A threonine on one of the target's β-strands stood out in this binding site, because the starting binder hydrogen-bonded to it from two different loops. The target was a heavy-metal-associated domain-containing protein from Bacteroidota, possibly just one domain of it, and the binder was a 122-residue nanobody.

Target: MRTILLFMSLFVALNINAQDKGVKTATIAVKGNCEECKKRIENAADIKGVKLAVWDETTQAVTVTYKTDKVTLEQIEKAIAASGHDVGSIKGNDVSYNKLPSCCKYRDKKCELPKK

Starting nanobody: QVQLQESGGGLVQAGGSLRLSCAASGRTDSIITMGWFRQAPGKEREFVAAVGVLAGSPYNADSVKGRFTISRDNAKNTVSLQMNSLKPEDTAVYYCAATVLRSLRRTAKYYWGQGTQVTVSS

The predicted pose of the binder on its target:
């Protein structure tokens, strides 16, 4: 009985050590113009295995934290591109892009947001 | 806090090259992205190039693709911007920036250098 419990404890310890290697943070270029773009990008990036996604308009990039045993960076990129946003070298899906609100039409330079 | 020290600005003829450098100090372990922005007289500050400190490929604004290359030295918390084939339109104050992620607020906080002047003469 106690010998089996010791083996179970050892397996738990090994799993804990593997957890540190199973999570990565990466910064991916993602084009967008506004707060609605931020929400859309972050929602699109939030697929199974993604723990956090934060898009920033100023750097034109999303920072993602994800479980490497559940999702790849390529899968996250493809999910964002499917929503109509350009991701790294991947062009956003044209059909999805054309359905974006005018504020999010970043290929036309920028949203018509009030300037200062 | 995070402090940024820029170097390498100056005057160069069109077609020439210049290399900017930026060193981060202070609480650098929280930095997720470092990069460069620029502001020409009478214009808004614009993004030039950046790279993730932890992971991610370098990326550039379209206006400088093929001419500017950002590189990172994690051991020194330094980023460099190699600027080739310079044009008069590249004349601006160049600012180093570092971002720290505010996970609970789902936002980024920025730290800025004081800027370095790059002037490209025709």
């Amino acid at each position: 009985m106690r010998t089996i419990l010791l083996f179970m404890s050892l397996f738990v310890a090994l799993n804990i050590n593997a957890q540190d290697k199973g999570v990565k943070t990466a910064t991916i270029a993602v084009k967008g113009n506004c707060e609605e773009c931020k929400k859309r990008i972050e929602n699109a990036a939030d697929i199974k295995g993604v723990k956090l996604a934060v898009w920033d308009e100023t750097t034109q990039a999303v920072t993602v934290t994800y479980k490497t045993d559940k999702v790849t960076l390529e899968q996250i990129e493809k999910a964002i591109a499917a929503s109509g946003h350009d991701v790294g070298s991947i062009k956003g899906n044209d059909v999805s892009y054309n359905k974006l609100p005018s504020c999010c039409k970043y290929r036309d330079k920028k949203c018509e947001l009030p300037k200062k | 806090q995070v402090q940024l020290q820029e170097s390498g600005g100056g005057l160069v003829q069109a077609g020439g090259s210049l290399r900017l450098s930026c060193a981060a100090s202070g609480r650098t372990d929280s930095i997720i992205t470092m990069g460069w922005f620029r502001q020409a007289p009478g214009k808004e500050r614009e993004f030039v190039a950046a790279v993730g400190v932890l992971a991610g490929s370098p990326y550039n604004a379209d206006s400088v693709k093929g001419r500017f290359t950002i590189s990172r030295d994690n051991a020194k918390n330094t980023v460099s911007l190699q600027m080739n084939s310079l044009k008069p339109e590249d004349t601006a104050v160049y600012y180093c920036a570092a971002t720290v992620l505010r996970s609970l607020r789902r936002t980024a906080k920025y730290y800025w250098g004081q800027g370095t002047q790059v002037t490209v003469s025709s």

Every structure and every verdict on binding here came from computation, and none from measurement. Residues were numbered sequentially along each chain, without an antibody numbering scheme. That threonine was the target's Thr27. Each variant was built on the current lead and compared with it, and its edits were kept only if it came out ahead.

The first variant carried Gly56→Tyr in the binder's CDR2, where glycine only grazed the target's Thr27. With this edit, the complex was predicted to be less stable. No reliable binding pose emerged. Glycine fits tight spaces and permits unusual backbone angles, and a tyrosine may have denied the loop either advantage.

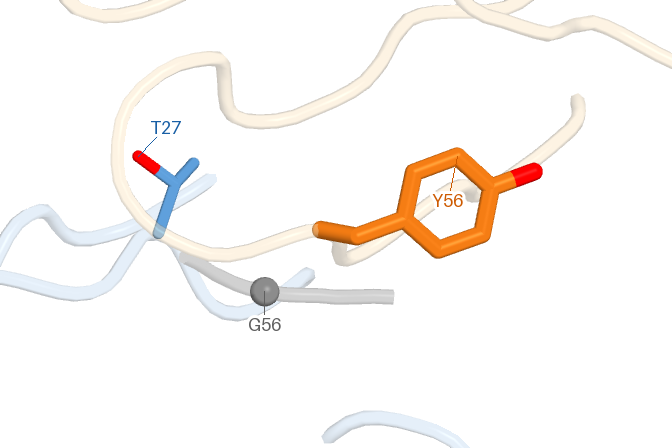
Gly56→Tyr overlaid on the lead's pose near target Thr27, with the old side chain gray, the new one orange and target residues blue. Throughout, dashed lines are the polar contacts of just the one model drawn; the text counts only contacts that most of the models share.

Two CDR3 edits came next, Leu101→Val and Arg106→Gln. The leucine had packed against the target's Val54 and Thr63, while the arginine touched Val54 and made a backbone hydrogen bond with Lys38. In the prediction, this variant looked like a large step backward. It had no dependable pose. A shorter hydrophobic side chain or the lost positive charge could have been responsible, and the pairing left that open.

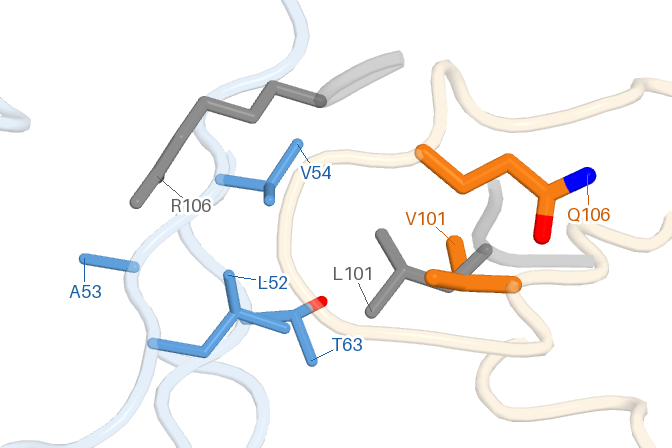
Leu101→Val and Arg106→Gln overlaid on the lead's pose, with target Leu52, Ala53, Val54 and Thr63.

Leu54→Met changed a CDR2 residue that rested against the target's Thr25. Incorporating it was predicted to leave affinity about the same. Methionine rested on Thr25 too, so one flexible, nonpolar side chain apparently stood in for another. The lead kept its leucine.

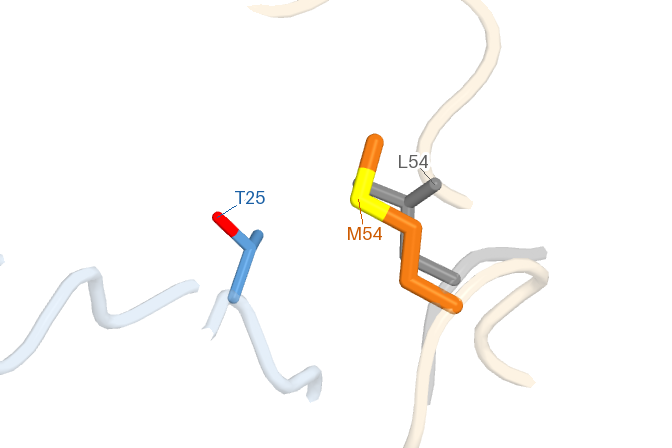
Leu54→Met beside target Thr25.

Leu101→Trp placed a large aromatic ring where the binder's leucine had met the target's Val54 and Thr63. The modelled complex became much less stable, and no trustworthy pose was found. The rigid indole was probably too bulky for the space that leucine occupied.

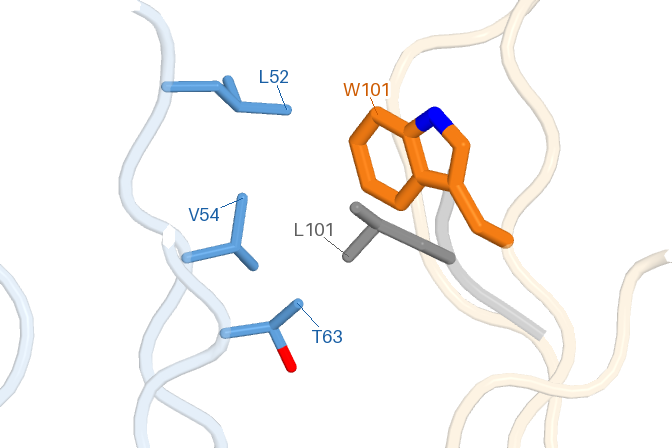
Leu101→Trp overlaid on the lead's pose, with target Leu52, Val54 and Thr63.

Another CDR3 variant combined Ala108→Arg with Tyr110→Leu. The alanine had packed on the target's Asp56. The tyrosine hydrogen-bonded to Asp56 and the backbone of Thr59, and lay against both residues and Thr58. By the computed comparison, the pair was a major setback, with no convincing pose. Leucine could not replace the tyrosine's side-chain hydrogen bonding, and arginine may have crowded the site despite its favorable charge near an aspartate. Neither edit was tested alone.

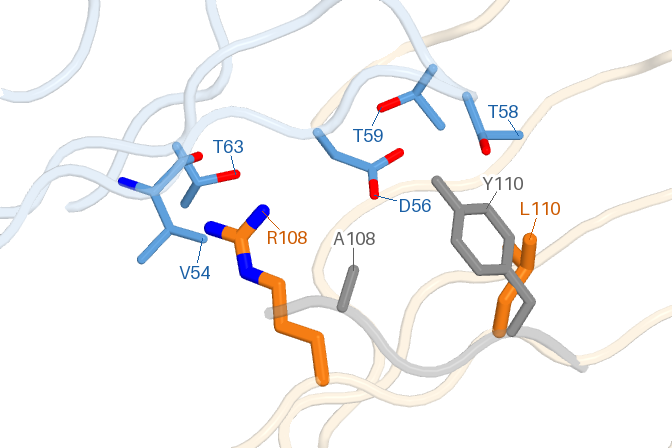
Ala108→Arg and Tyr110→Leu overlaid on the lead's pose, with target Asp56, Thr58 and Thr59.

Leu101→Asn made the binder's contact with target Val54 and Thr63 polar while changing its size little. This edit was predicted to reduce affinity sharply, and the binder's placement became uncertain. An amide is costly to bury without hydrogen-bond partners. Together with the tryptophan result, this suggested that the position needed both a nonpolar side chain and a suitable size.

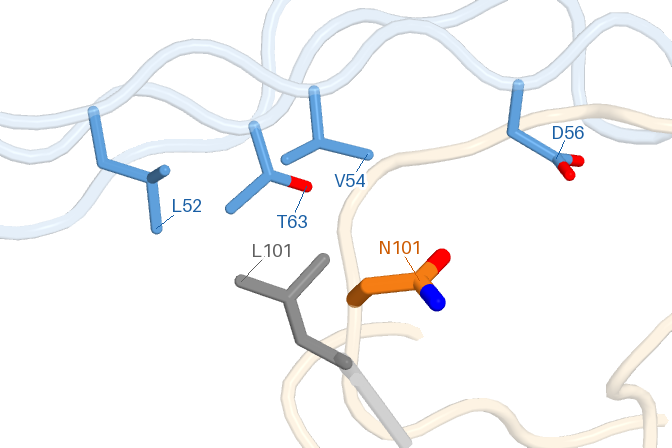
Leu101→Asn overlaid on the lead's pose, with target Leu52, Val54, Asp56 and Thr63.

Gly56→Asp put a small acidic side chain at the CDR2 position that brushed the target's Thr27. With aspartate there, the complex was expected to be far less stable. Again there was no reliable pose. Since two very different side chains had both fared poorly, the loop may have depended on glycine itself, although the faint contact could not establish why.

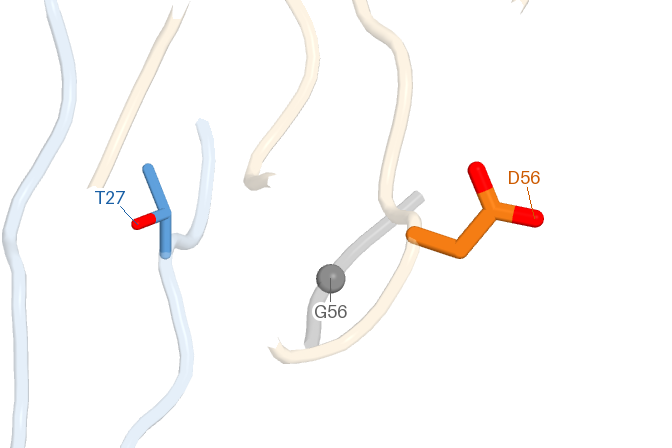
Gly56→Asp overlaid on the lead's pose near target Thr27.

The next variant joined Ile32→Val in CDR1 with Ala55→Glu in CDR2. The isoleucine had packed on the target's Thr63. The alanine touched Ala26 and formed a backbone-to-backbone hydrogen bond with Thr27. This combination looked like an improvement in the prediction and became the current lead. Val32 kept the Thr63 contact and added a backbone hydrogen bond with Thr27, Glu55 retained alanine's contacts, and the binder's Arg106 stopped packing on target Val54. The smaller valine may have let CDR1 settle closer to the strand, but the credit could not be divided between the edits.

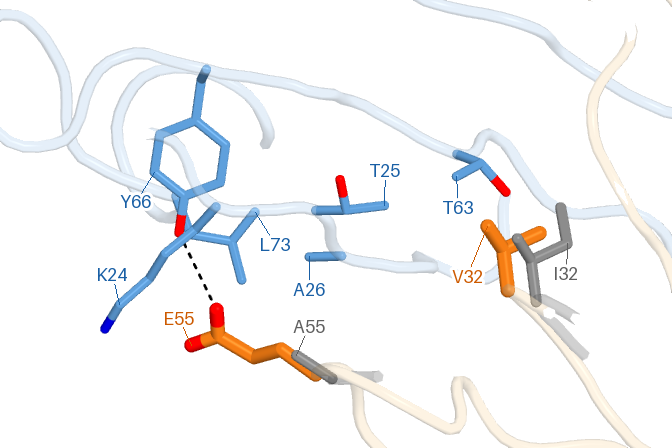
Ile32→Val and Ala55→Glu with target Lys24, Thr25, Ala26, Thr63, Tyr66 and Leu73.

Glu55→Tyr and Tyr59→Trp were then tried together in CDR2. The glutamate had contacted the target's Ala26 and Thr27, while the tyrosine packed on Ala29, Thr59 and Ala61 and hydrogen-bonded to the Thr59 backbone. Predicted affinity hardly changed, so neither edit was kept. Tyr55 preserved the glutamate's contacts. Trp59 kept the hydrogen bond and both alanine contacts, and packed on Thr27 in place of Thr59. Either aromatic ring seemed able to cover this patch while donating a hydrogen bond.

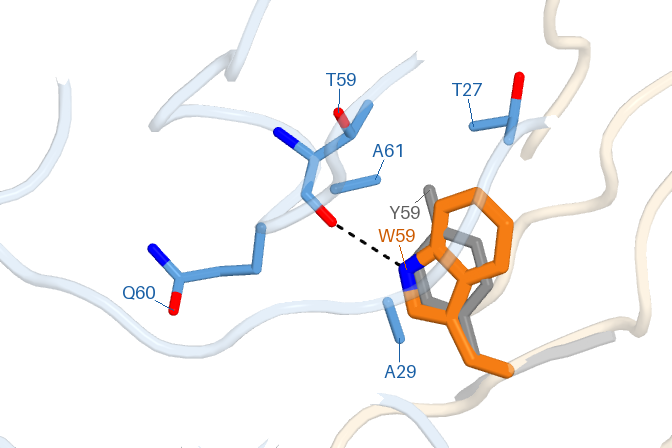
Tyr59→Trp with target Thr27, Ala29, Thr59, Gln60 and Ala61.

Arg106→Lys altered a CDR3 residue that now had a backbone hydrogen bond with the target's Lys38 and a hydrogen bond to the backbone of Ala53. The complex was predicted to be about as stable as before, and arginine stayed. Lysine kept the Lys38 bond, lost the one to Ala53 and packed on Val54. A long, positively charged side chain of either kind appeared adequate.

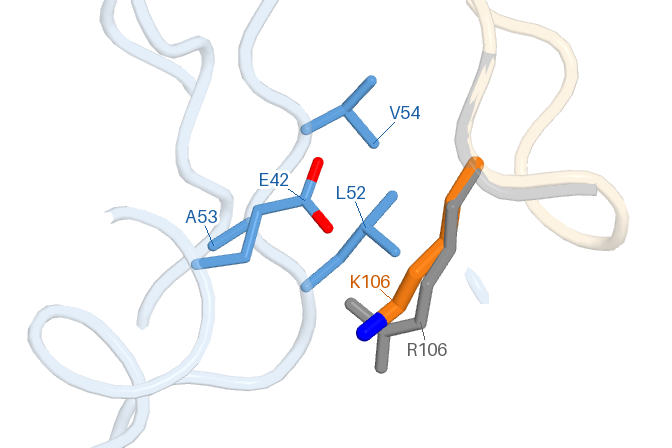
Arg106→Lys with target Glu42, Leu52, Ala53 and Val54.

Gly56→Thr was paired with Tyr59→Gln. In the lead, the glycine skimmed the target's Thr27, and the tyrosine covered Ala29, Thr59 and Ala61 while bonding to the Thr59 backbone. Computationally, this variant was a long step backward and lacked a credible pose. Replacing glycine had already been damaging by itself, so the result could not show whether losing the aromatic ring added to the harm.

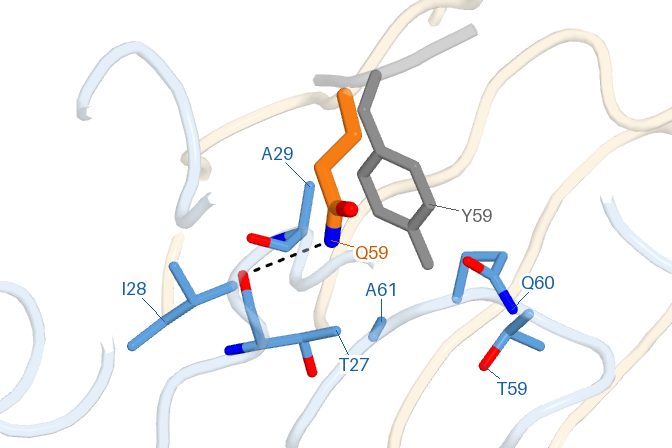
Tyr59→Gln with target Thr27, Ala29, Thr59 and Ala61.

Leu54→Glu introduced a charge where the binder's leucine had packed on the target's Thr25. The edit was predicted to boost affinity, and this variant became the current lead. Glu54 lay against the target's Lys24 and hydrogen-bonded to the Thr25 backbone. Nearby, the binder's Glu55 gained a backbone-to-backbone bond with Thr25 and a contact with Leu73, and Val32 now touched Thr25, although Tyr59 lost its bond to the target's Thr59. Glutamate probably offered this stretch a polar partner that leucine and methionine could not, helping CDR2 pair further along the strand.

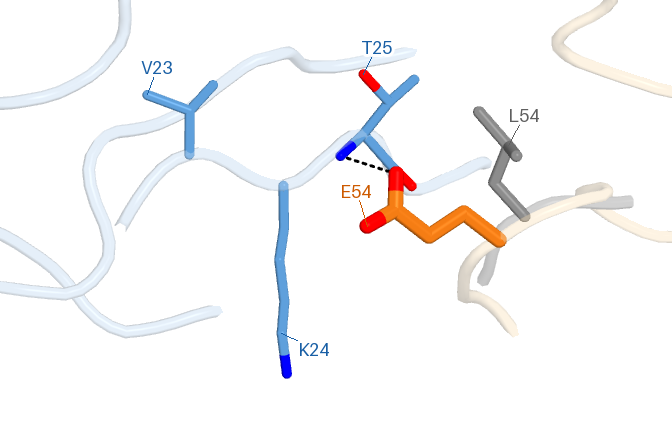
Leu54→Glu with target Val23, Lys24 and Thr25.

Tyr110→His changed a CDR3 residue that, in the current lead, hydrogen-bonded to the target's Asp56 and packed on Asp56 and Thr58. The modelled complex became more stable, and histidine was carried forward. His110 kept the hydrogen bond and the Thr58 contact. Elsewhere, the binder's Val32 and Tyr59 regained their hydrogen bonds with target Thr27 and Thr59, and Thr33 packed on Thr27. Binder Phe47 and Ser103 lost their contacts with target Thr59 and Leu52, respectively. The smaller ring may have allowed the whole binder to seat better while still satisfying the aspartate.

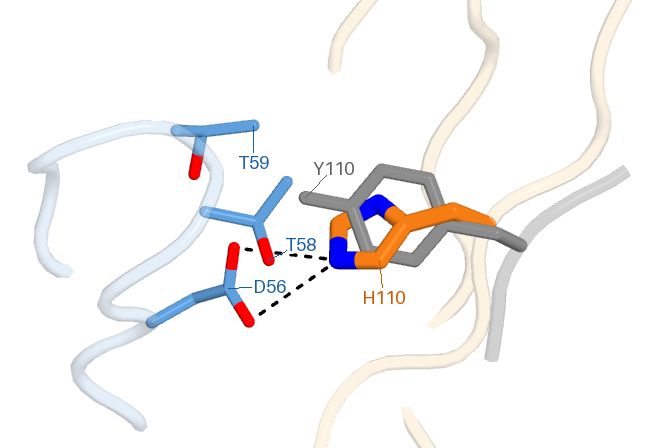
Tyr110→His with target Asp56, Thr58 and Thr59.

Glu55→Leu replaced a binder residue that paired its backbone with the target's Thr25 and Thr27, packed on Ala26 and Leu73, and hydrogen-bonded to Tyr66. The prediction made this variant look like a wash, so glutamate remained. Leucine kept both backbone bonds and the Ala26 contact, gave up Tyr66 and Leu73, and touched Lys24, which also formed a salt bridge with the binder's Glu54. The position seemed to contribute mainly through its backbone, though the new contacts may have offset the losses.

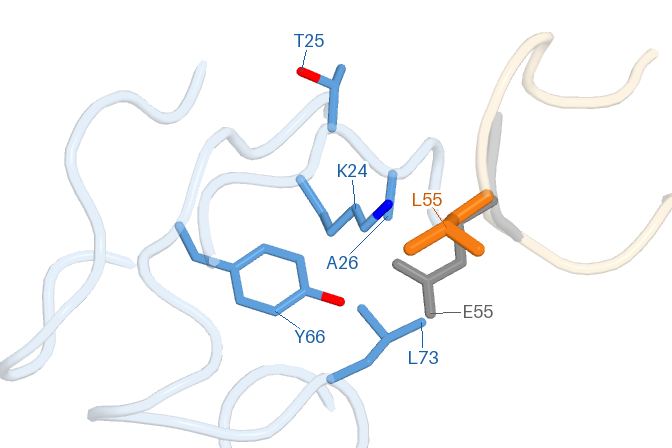
Glu55→Leu with target Lys24, Thr25, Ala26, Tyr66 and Leu73.

Thr107→Ser removed a methyl group from a CDR3 residue in only slight contact with the target's Val54. No real change in affinity was predicted, and the threonine was retained. Serine made glancing contacts with Lys38 and Val54, consistent with a position at the margin of the interface.

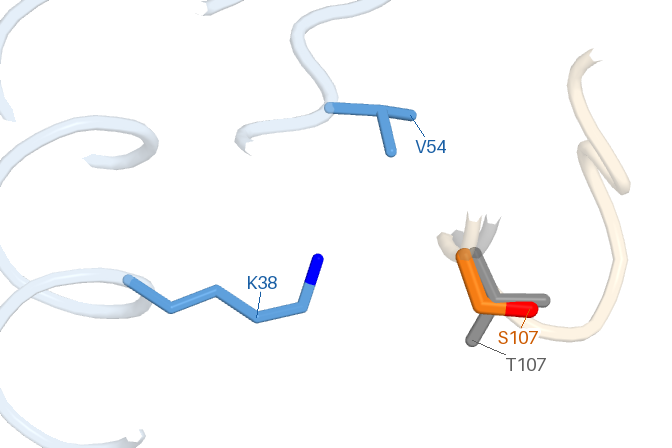
Thr107→Ser with target Lys38 and Val54.

Thr33→Glu in CDR1 was combined with Gly56→Ala in CDR2. The threonine had packed on and hydrogen-bonded to the target's Thr27, which the glycine only just reached. With both edits, the complex was predicted to be much less stable. Glu33 still touched Thr27 but hydrogen-bonded to the target's Thr59 instead. Ala56 had no persistent contact, and the binder's Glu55 lost its hold on Leu73. Either the redirected hydrogen bond or the loss of glycine could have disturbed the fit along the strand.

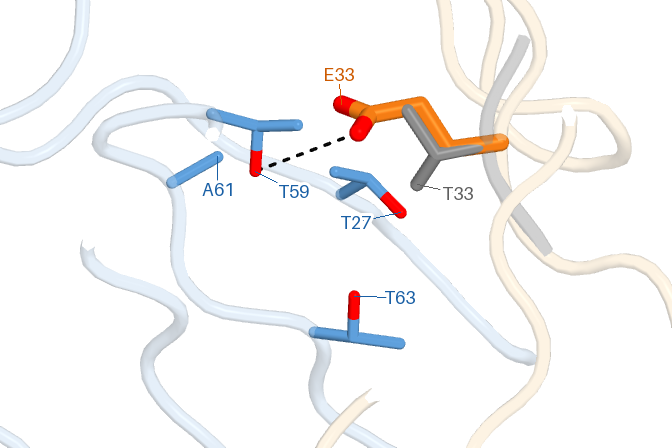
Thr33→Glu with target Thr27, Thr59, Ala61 and Thr63.

The best design overall carried Ile32→Val, Leu54→Glu, Ala55→Glu and Tyr110→His. Its modelled interface was confident, and it was predicted to bind far better than the starting nanobody.

Final nanobody: QVQLQESGGGLVQAGGSLRLSCAASGRTDSIVTMGWFRQAPGKEREFVAAVGVEEGSPYNADSVKGRFTISRDNAKNTVSLQMNSLKPEDTAVYYCAATVLRSLRRTAKHYWGQGTQVTVSS

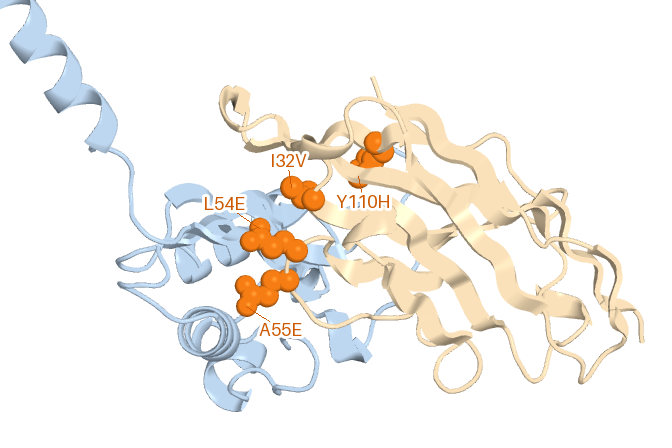
The whole final complex, with the target pale blue, the binder pale orange and the side chains that differ from the start as orange spheres.

Taken together, the predictions favored a binder that hydrogen-bonded along the target strand from Lys24 to Thr27. Binder position 55 supplied backbone pairing and tolerated varied side chains, while position 54 did better with glutamate than with a nonpolar residue. Val32 and Thr33 held Thr27 from CDR1, though neither was tested in isolation. Position 59 suited an aromatic hydrogen-bond donor over the target's Ala29 and Ala61.

In CDR3, the predictions favored leucine at 101 against target Val54 and Thr63, arginine or lysine at 106, and a hydrogen-bonding ring at 110 for target Asp56, with histidine ahead of tyrosine. The binder's framework added untested contacts, with Asp62 forming a salt bridge to target Lys31, and Phe37 and Trp112 packing on target Thr58. The clearest things to avoid were a bulky or polar residue at binder position 101 and any replacement of Gly56, which barely met the target yet was predicted to bind better than every variant that lacked it.